Changing a nanobody against a plant lipoyl-binding domain

The target is a lipoyl-binding domain-containing protein from Mesangiospermae, a group of flowering plants, and the sequence may cover just one domain. The binder is a 116-residue nanobody.

Target: MGTSLIPSSSKLSRNPNSFPPLHRNKPLIQAKIREIFMPALSSTMTEGKIVSWVKSEGDKLSKGESVVVVESDKADMDVETFYDDYLAAIMVDEGGVAAVGSAIAFLAETEEIS

Starting binder: QVQLVESGGGLVRTGGSLRLSCAASGSNSRYFLFKWYRQAPGLQREWIATIYPNGNTDYASSVEGRFTGSRENEETVYLYLNNLEPEDTAVYYCEVIDLMAAEDYWGQGTQVTVSS

The predicted pose of the binder on its target:
């Protein structure tokens, strides 16, 4: 069962990607970039500590793989990716602290046109 | 706003080398992800390389071993094109992705022509 299809009725491109004019517009939707957030490991947790990054920037991720280990009180917990992506950037280094719900890493998918 | 400048293209003989550069300035440069693409006339754009904020790189199999990406600093990357062949003739594009703003910007491209 595939995802819902949107009929693409108007195809008028002389170049499939008219890069310069379209990419100069500031409000561009970047559906290919996702974030990993510091999870709430308990109902009272306000921040967490990065214990270790299991992956490095550029590593390919499979859904369900551990990406980072975080600590709240005394429990270390793996944070798994929900998507097949690449780890694009680490925002909070090992030993760093981040508020629950703040971004700790960026993920990027392979571009569809590559 | 990100301002992006590509350079380094030109005419080179088979077996030659070139260095392309892409400089992008902006307040979020720590989280710039750079990608290189190329497009020959009448063909679809082909991804070539990705250069991550920490300097790690990935390559398309078509160029791995011949092309090398490097990150000079937060705002500047290079693509070294070695052992060039006529099939490498294309316009080469840099894309910079501002991960923090979730926006991307493209250069206008630099022509690389490899003569036999």
């Amino acid at each position: 069962m595939g995802t819902s299809l949107i009929p693409s009725s108007s195809k008028l491109s002389r170049n499939p990607n008219s890069f310069p004019p379209l990419h100069r517009n500031k409000p561009l939707i970047q559906a290919k970039i996702r974030e990993i957030f510091m999870p709430a490991l308990s109902s009272t947790m306000t921040e967490g500590k990065i214990v270790s990054w299991v992956k490095s920037e550029g590593d390919k991720l499979s859904k369900g793989e551990s990406v980072v280990v975080v600590e709240s009180d005394k429990a270390d917990m793996d944070v798994e990716t929900f998507y097949d992506d690449y780890l694009a950037a680490i925002m909070v280094d090992e030993g760093g602290v981040a508020a629950v719900g703040s971004a700790i890493a960026f993920l990027a998918e392979t571009e569809e046109i590559s | 706003q990100v301002q992006l400048v590509e350079s380094g293209g030109g005419l080179v003989r088979t077996g030659g080398s070139l260095r392309l550069s892409c400089a992008a300035s902006g307040s979020n440069s720590r989280y710039f992800l750079f990608k290189w693409y190329r497009q020959a006339p009448g063909l679809q754009r082909e991804w070539i390389a990705t250069i991550y904020p920490n300097g790690n790189t990935d390559y398309a199999s078509s160029v791995e071993g011949r092309f090398t990406g490097s990150r000079e600093n937060e705002e500047t990357v290079y693509l070294y094109l070695n052992n060039l062949e006529p099939e490498d003739t294309a316009v080469y594009y840099c894309e910079v992705i501002d991960l923090m703003a979730a926006e991307d910007y493209w250069g206008q491209g630099t022509q690389v022509t490899v003569s036999s």

Numbering runs sequentially along each chain and follows no antibody scheme. All structures and outcomes here are predictions from a structural model, unverified by experiment.

At the start, the binder's CDR1 lays Tyr31 on target Met91 and Phe106. In CDR2, Tyr52, Pro53, Asn54 and Asn56 gather around the target loop at Glu57. In CDR3, Ile97, Leu99 and Met100 cover a nonpolar patch formed by target Ile33, Ala88 and Phe106. Framework residues Arg45 and Trp106 rest on target Phe19, while binder Tyr37 hydrogen-bonds to target Glu111, which also has the like-charged binder Glu95 nearby. Each step alters the parent sequence, meaning the best design so far.

Step 1. D58H changes a CDR2 aspartate that only grazes target Gly58 and Tyr86. After D58H, the binder is predicted to bind tighter, and the change is kept. His58 lies against both target residues and hydrogen-bonds to the Gly58 backbone. The pose shifts, bringing binder Trp47 onto target Glu112. Histidine probably suits this spot because it offers both a flat ring and a hydrogen-bond donor.

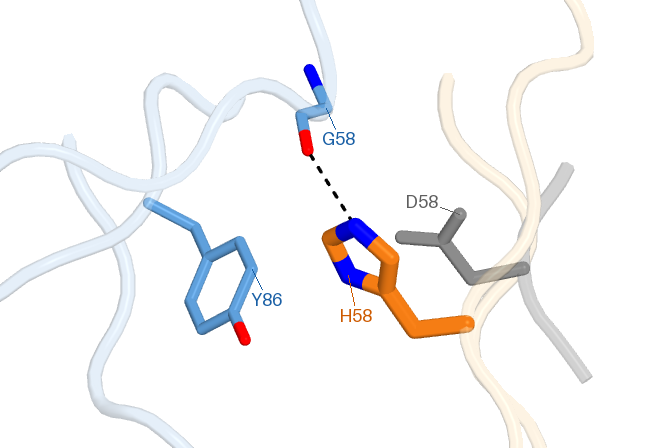
D58H beside target Gly58 and Tyr86, with the old side chain in gray, the new one in orange and target residues in blue. These views use one predicted model apiece and draw its polar contacts as dashes; the description keeps to bonds found in a majority of the models.

Step 2. Y52F removes the hydroxyl from a CDR2 tyrosine that contacts target Glu57, Gly58, Tyr86 and Ala88. In the Y52F variant, predicted binding is stronger than in the parent sequence, so the change is carried forward. Phe52 keeps all those contacts except Glu57, and binder His58 gains a hydrogen bond to target Tyr86. The old hydroxyl may have been buried without a good partner.

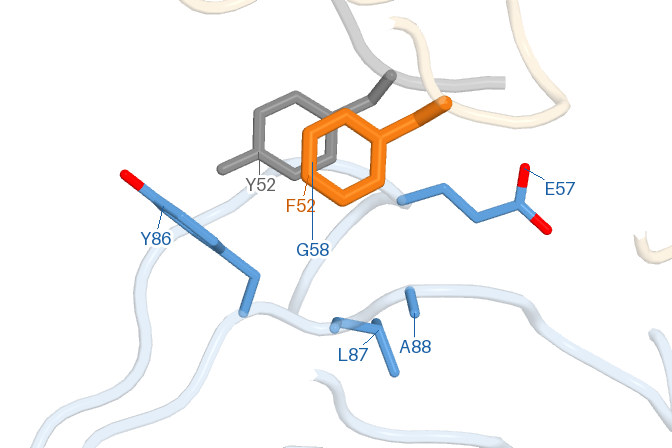
Y52F among target Glu57, Gly58, Tyr86 and Ala88.

Step 3. K35P+I97T+A102D+D104Y alters CDR1 and CDR3. Binder Lys35 forms a salt bridge with target Glu111, Ile97 rests on target Ile33, Ala102 brushes it, and Asp104 has no steady partner. One would expect this variant to bind much more weakly than the parent sequence, and it is dropped. Tyr104 reaches target Gln30, but the salt bridge disappears, Thr97 only skims Ile33, and binder Tyr31 leaves target Phe106. These losses may all contribute, as may proline's backbone restraint.

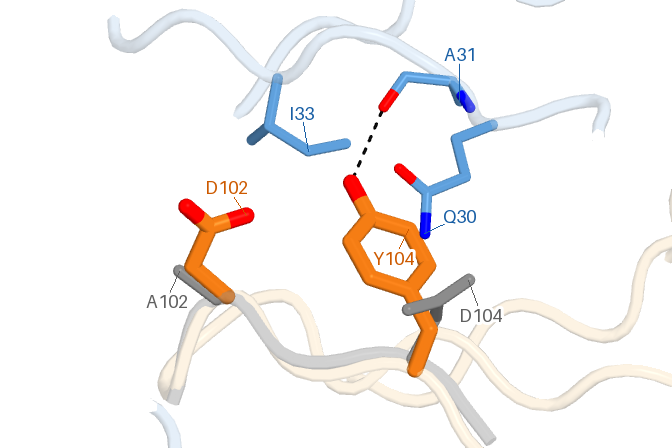
D104Y and A102D near target Gln30, Ala31 and Ile33, with the old binder laid onto the new pose.

Step 4. N56D replaces a CDR2 asparagine that hydrogen-bonds to the backbone of target Glu57. After N56D, the binder is predicted to bind far more loosely, and the change is discarded. The model cannot place this variant with confidence, so there are no new contacts to read. A plausible cause is repulsion between the added negative charge and target Glu57 and Asp59.

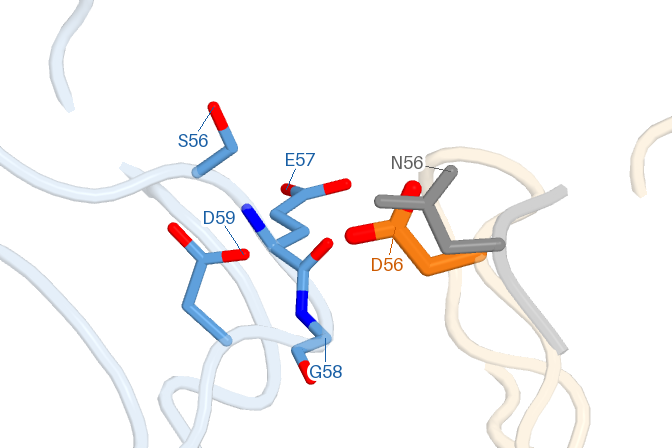
N56D near target Glu57, Gly58 and Asp59, with the variant laid onto the earlier design's pose.

Step 5. T50K puts lysine in place of a CDR2 threonine in slight contact with target Glu111. In the T50K variant, predicted binding is much weaker, so the parent sequence stays. Lys50 makes a salt bridge with Glu111 and a hydrogen bond to the backbone of target Glu109. However, the binder shifts and its His58 loses the hydrogen bond to target Tyr86. The longer side chain may cost more in fit than its charge pairing returns.

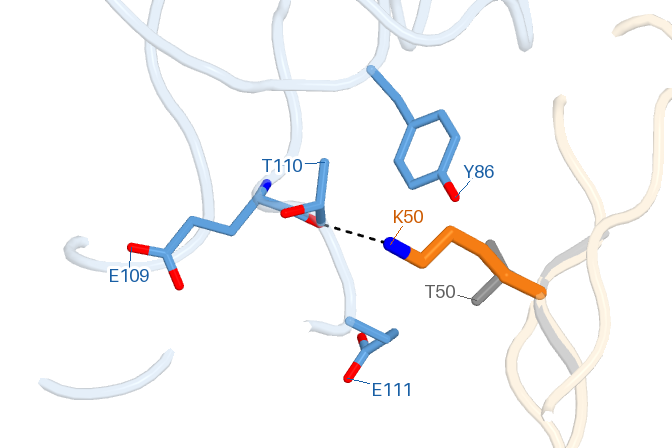
T50K near target Tyr86, Glu109 and Glu111, with the old binder laid onto the new pose.

Step 6. A101T changes a CDR3 alanine with no steady target contact. One would expect the A101T variant to bind more tightly, and it becomes the parent sequence. Thr101 has no steady contact either, but the pose shifts. Binder Lys35 and Trp47 now hydrogen-bond to the backbones of target Glu112 and Ile113, respectively, and Trp47 meets target Ser114. Binder Phe52 loses its contact with target Tyr86, and His58 its hydrogen bond there. The effect seems indirect, perhaps acting through the shape of CDR3.

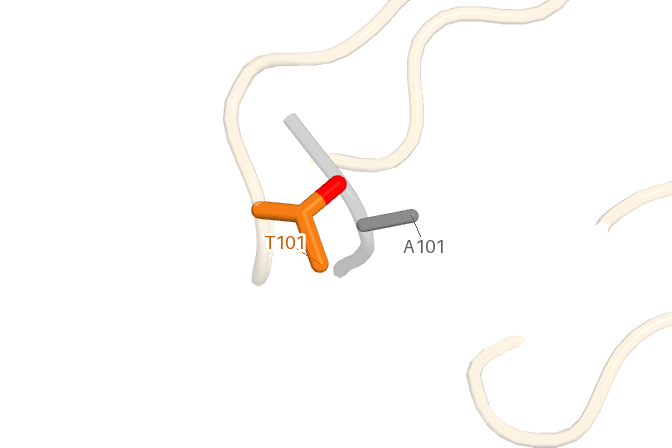
A101T, with no target residue close enough to be drawn.

Step 7. N54R+N56G+T57I+H58R rewrites much of CDR2. Binder Asn54 and Asn56 hydrogen-bond to target Glu57, Thr57 has no steady partner, and His58 engages target Gly58 and Tyr86. After these changes, the binder is predicted to bind far more loosely, and the set is dropped. In a different pose, Arg54 forms salt bridges with target Glu57 and Asp93, and Arg58 hydrogen-bonds to Tyr86. Binder Gly56 and Ile57 make no lasting contact. Losing the hydrogen bond to target Gly58 may matter, though no single change can be blamed.

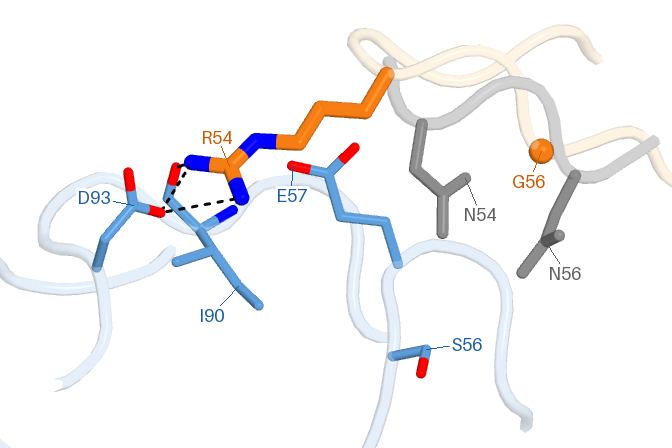
N54R and N56G near target Glu57, Ile90 and Asp93.

Step 8. H58S shortens the CDR2 histidine that hydrogen-bonds to the backbone of target Gly58 and leans on target Tyr86. In the H58S variant, predicted binding is much weaker, so histidine stays. Ser58 holds neither contact. The binder slips, and its Lys35 and Trp47 lose their hydrogen bonds to the target's C-terminal backbone. Serine is probably too short to brace this side of the interface.

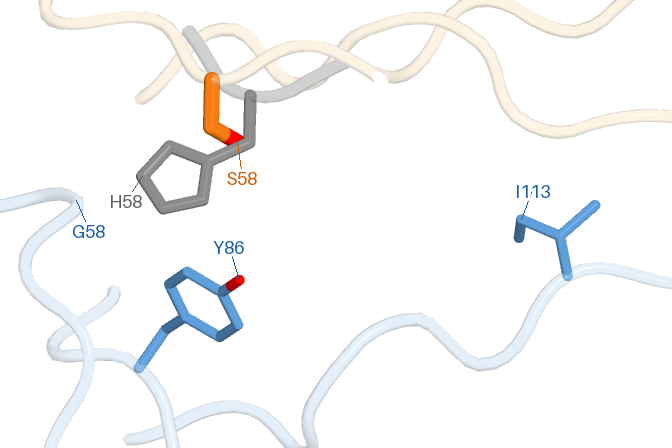
H58S near target Gly58, Tyr86 and Ile113.

Step 9. Y31H swaps the CDR1 tyrosine lying across target Met91 and Phe106 for histidine. One would expect the Y31H variant to bind much more weakly, and it is set aside. In a shifted pose, His31 keeps Met91 but misses Phe106. The smaller, more polar ring probably covers this nonpolar surface less well.

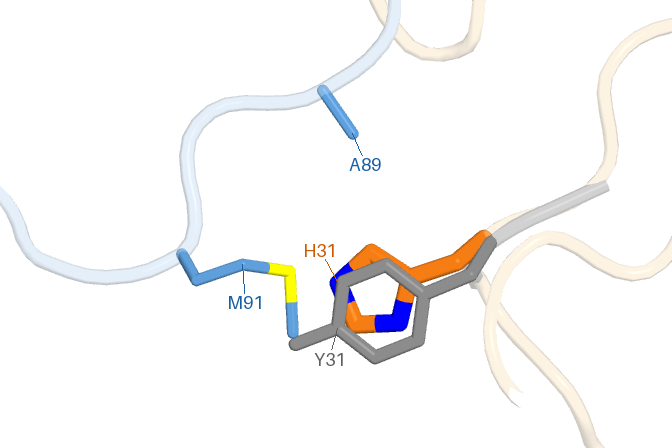
Y31H beside target Ala89 and Met91, with the old binder laid onto the new pose.

Step 10. A102D, now alone, changes a CDR3 alanine that rests on target Ile33. After A102D, the binder is predicted to bind far more loosely, so alanine stays. Asp102 still touches Ile33, but the pose moves, and binder Lys35, Trp47 and Thr50 lose their hydrogen bonds to the backbone of target Glu112 or Ile113. Pressing a carboxylate against a nonpolar side chain is probably costly, and may also have hurt in step 3.

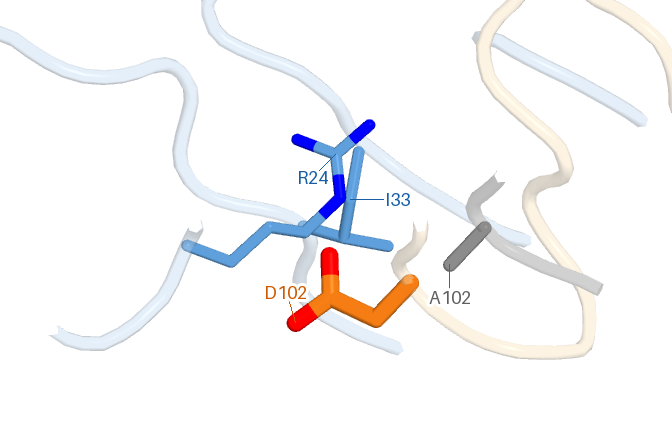
A102D near target Arg24 and Ile33.

Step 11. N54R+N56A+M100V+D104S alters CDR2 and CDR3. Binder Asn54 and Asn56 hydrogen-bond to target Glu57, Met100 sits on target Phe106, and Asp104 has no steady partner. In this variant, predicted binding is stronger, and all four changes are carried forward. Arg54 forms salt bridges with target Glu57 and Asp93 and hydrogen-bonds to the backbone of target Ile90. Ala56 makes only light contact, and Val100 stays on Phe106. Binder Ser104 and Ala102 pair backbone to backbone with target Ile29 and Ala31, respectively. Both the charge matching and the backbone pairing plausibly help, but the credit cannot be divided.

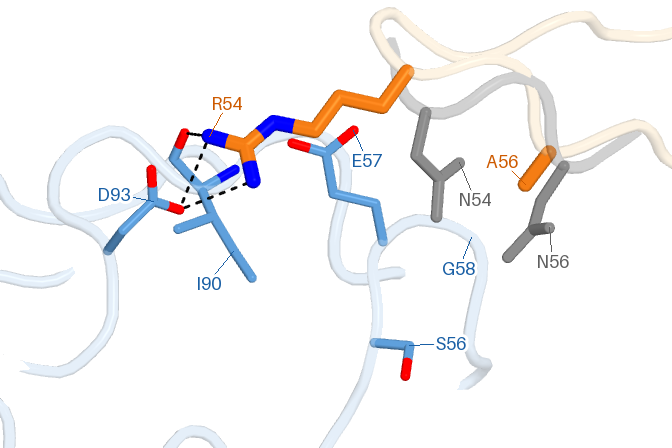
N54R and N56A near target Glu57, Gly58, Ile90 and Asp93.

Step 12. K35R+F52W+R54K+A102Y touches all three CDRs. Binder Lys35 holds target Glu112 and Ile113, Phe52 contacts target Gly58, Ala88 and Ile113, Arg54 bridges target Glu57 and Asp93, and Ala102 pairs with the backbone of target Ala31. One would expect this variant to bind much more weakly, and it is discarded. Arg35 turns to target Glu111, Trp52 trades Ile113 for target Tyr86, and Lys54 makes no salt bridge. Tyr102 hydrogen-bonds to target Glu35 but loses the backbone pairing. The added bulk may push the binder out of register.

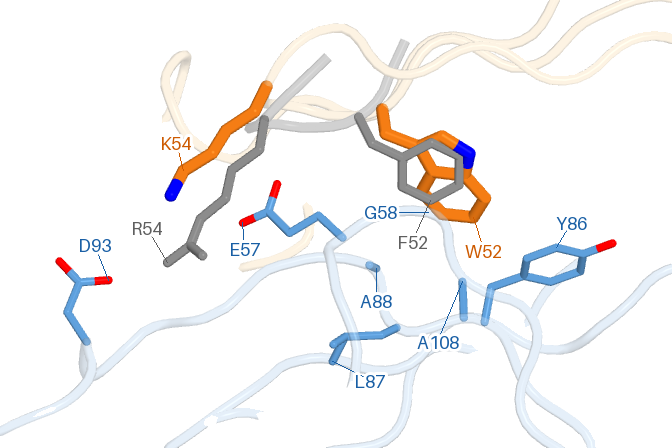
F52W and R54K near target Glu57, Tyr86, Ala88 and Asp93.

Step 13. I97L exchanges a CDR3 isoleucine touching target Ala31 for its isomer. After I97L, the binder is predicted to bind about as before, and the parent sequence stays. Leu97 keeps the Ala31 contact despite a shift in pose, suggesting that the exact branching matters little here.

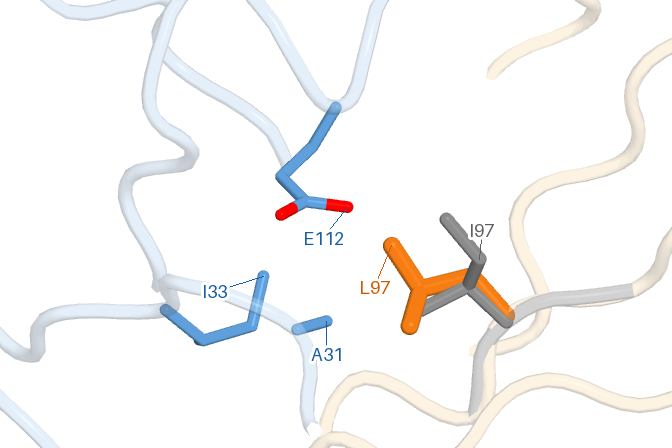
I97L near target Ala31, Ile33 and Glu112, with the old binder laid onto the new pose.

Step 14. L33F+T50F+F52Y+P53L enlarges four residues in CDR1 and CDR2. Binder Leu33 grazes target Glu112 and Ile113, and Thr50 hydrogen-bonds to the Ile113 backbone. Phe52 contacts target Gly58, Ala88 and Ile113, while Pro53 brushes target Glu57, Ala88 and Ala89. In this variant, predicted binding is far weaker, and the set is dropped. No reliable binding arrangement emerges, so crowding at the center of the interface is only a guess at the cause.

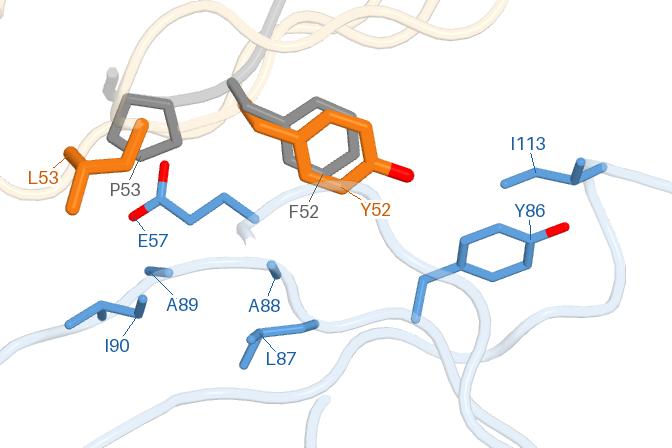
F52Y and P53L near target Glu57, Tyr86, Ala88 and Ile113.

Step 15. Y31I replaces the CDR1 tyrosine that now spans target Ala89, Met91 and Phe106. One would expect the Y31I variant to bind more weakly, so tyrosine stays. Of the three, Ile31 reaches only Met91. Since histidine also missed Phe106, the position appears to need the reach of a large ring as well as nonpolar character.

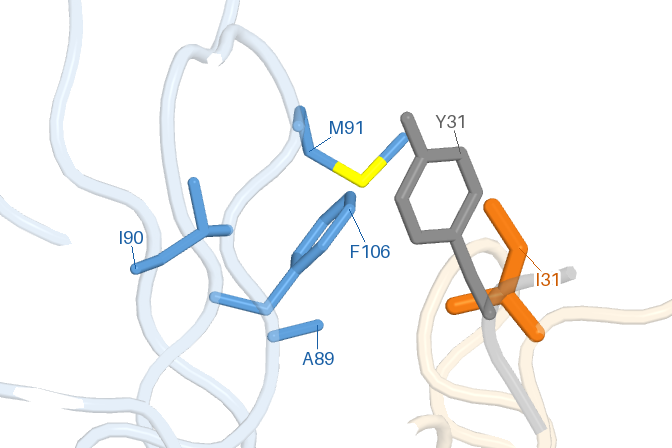
Y31I near target Ala89, Met91 and Phe106.

Step 16. R54K, now alone, changes the CDR2 arginine that bridges target Glu57 and Asp93 and hydrogen-bonds to the backbone of target Ile90. After R54K, the binder is predicted to bind about as before, and arginine is retained. Lys54 keeps the Asp93 salt bridge and its own backbone's hydrogen bond to Glu57, but loses the Glu57 salt bridge and the Ile90 bond. Either positive residue seems adequate, so this change alone is unlikely to explain step 12.

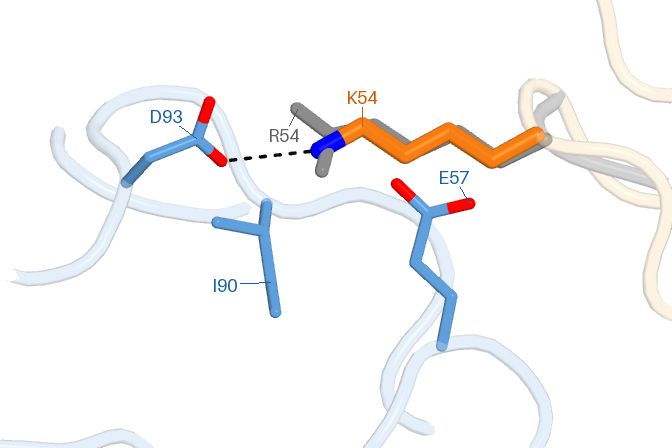
R54K near target Glu57, Ile90 and Asp93.

Step 17. V100L lengthens the CDR3 valine resting on target Phe106. In the V100L variant, predicted binding is weaker than in the parent sequence, so valine stays. Leu100 still touches Phe106, and binder Ile97 gains a contact with target Ile33. The contacts do not explain the decline.

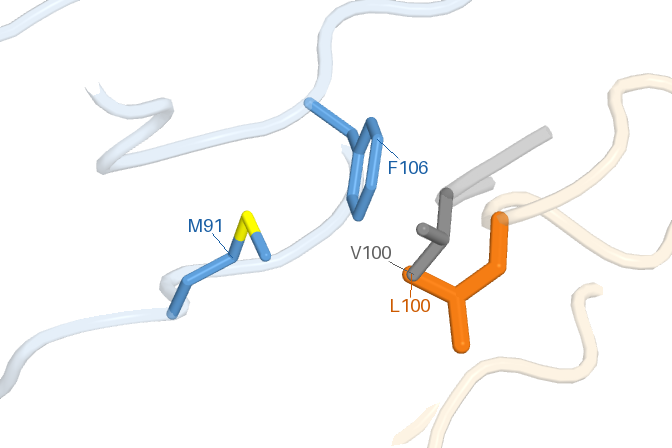
V100L beside target Met91 and Phe106.

Step 18. Y31N+T50E+F52Y+L99F spans all three CDRs. Binder Tyr31 covers target Ala89, Met91 and Phe106, Thr50 holds target Ile113, Phe52 contacts target Gly58, Ala88 and Ile113, and Leu99 lies on target Ile33, Ala88 and Phe106. One would expect this variant to bind much more weakly, and it is discarded. Asn31 loses contact, Phe99 moves onto the patch it vacates, and Tyr52 trades Ile113 for target Tyr86. Glu50 sits close to the like-charged target Glu111, and binder Arg54 and His58 lose hydrogen bonds. Repulsion and lost packing probably both contribute.

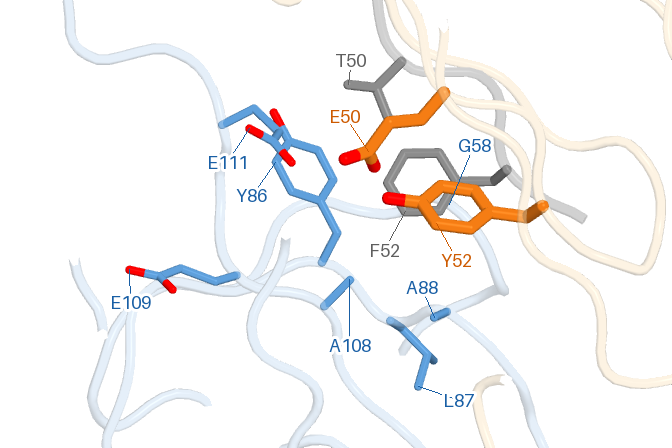
F52Y and T50E near target Tyr86, Ala88, Glu109 and Glu111.

Step 19. H58M puts methionine in place of the CDR2 histidine that engages target Gly58 and Tyr86. After H58M, the binder is predicted to bind far more loosely, so histidine stays. Met58 lies on Tyr86 but makes no hydrogen bond to the Gly58 backbone. Aspartate, serine and arginine also lacked that bond, which suggests that it is central to histidine's advantage.

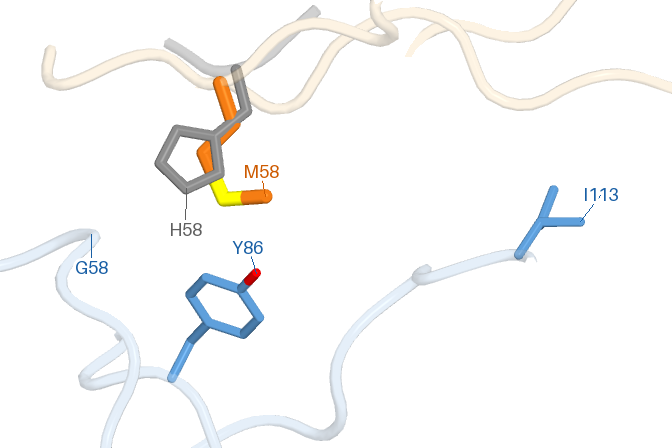
H58M near target Gly58, Tyr86 and Ile113.

The best design overall comes from step 11 and carries Y52F+N54R+N56A+D58H+M100V+A101T+D104S. It is predicted to bind far better than the starting design, and its interface is modelled with confidence.

Final binder: QVQLVESGGGLVRTGGSLRLSCAASGSNSRYFLFKWYRQAPGLQREWIATIFPRGATHYASSVEGRFTGSRENEETVYLYLNNLEPEDTAVYYCEVIDLVTAESYWGQGTQVTVSS

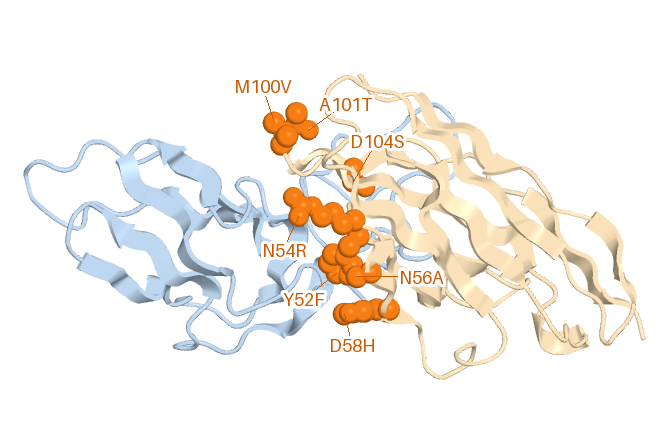
The whole final complex, with the target in pale blue, the binder in pale orange and the side chains that differ from the start as orange spheres.

The predictions favor a binder that covers the target's nonpolar strand surface and hydrogen-bonds to the exposed backbone around it. Over target Ile33, Ala88, Ala89, Met91 and Phe106, they favor a large aromatic ring such as Tyr31, supported by the aliphatic Leu99 and Val100. In CDR2, they favor phenylalanine at 52, arginine or lysine at 54 facing target Glu57 and Asp93, and histidine at 58 to engage both the target Gly58 backbone and Tyr86.

At one edge of the favored pose, binder Lys35, Trp47 and Thr50 hold the backbone of target Glu112 and Ile113. At another, the small binder residues Ala102 and Ser104 pair with the backbone of target Ala31 and Ile29. Binder position 97 accepts isoleucine or leucine, and threonine is preferred over alanine at 101 despite making no steady contact.

The predictions disfavor aspartate at binder positions 56 and 102, smaller residues at 31, leucine at 100 and the tested replacements for His58. Every variant with a larger or charged residue at 50 also fares badly, though only lysine is tested alone. A new salt bridge is not enough to improve predicted binding here when it comes at the expense of the surrounding fit.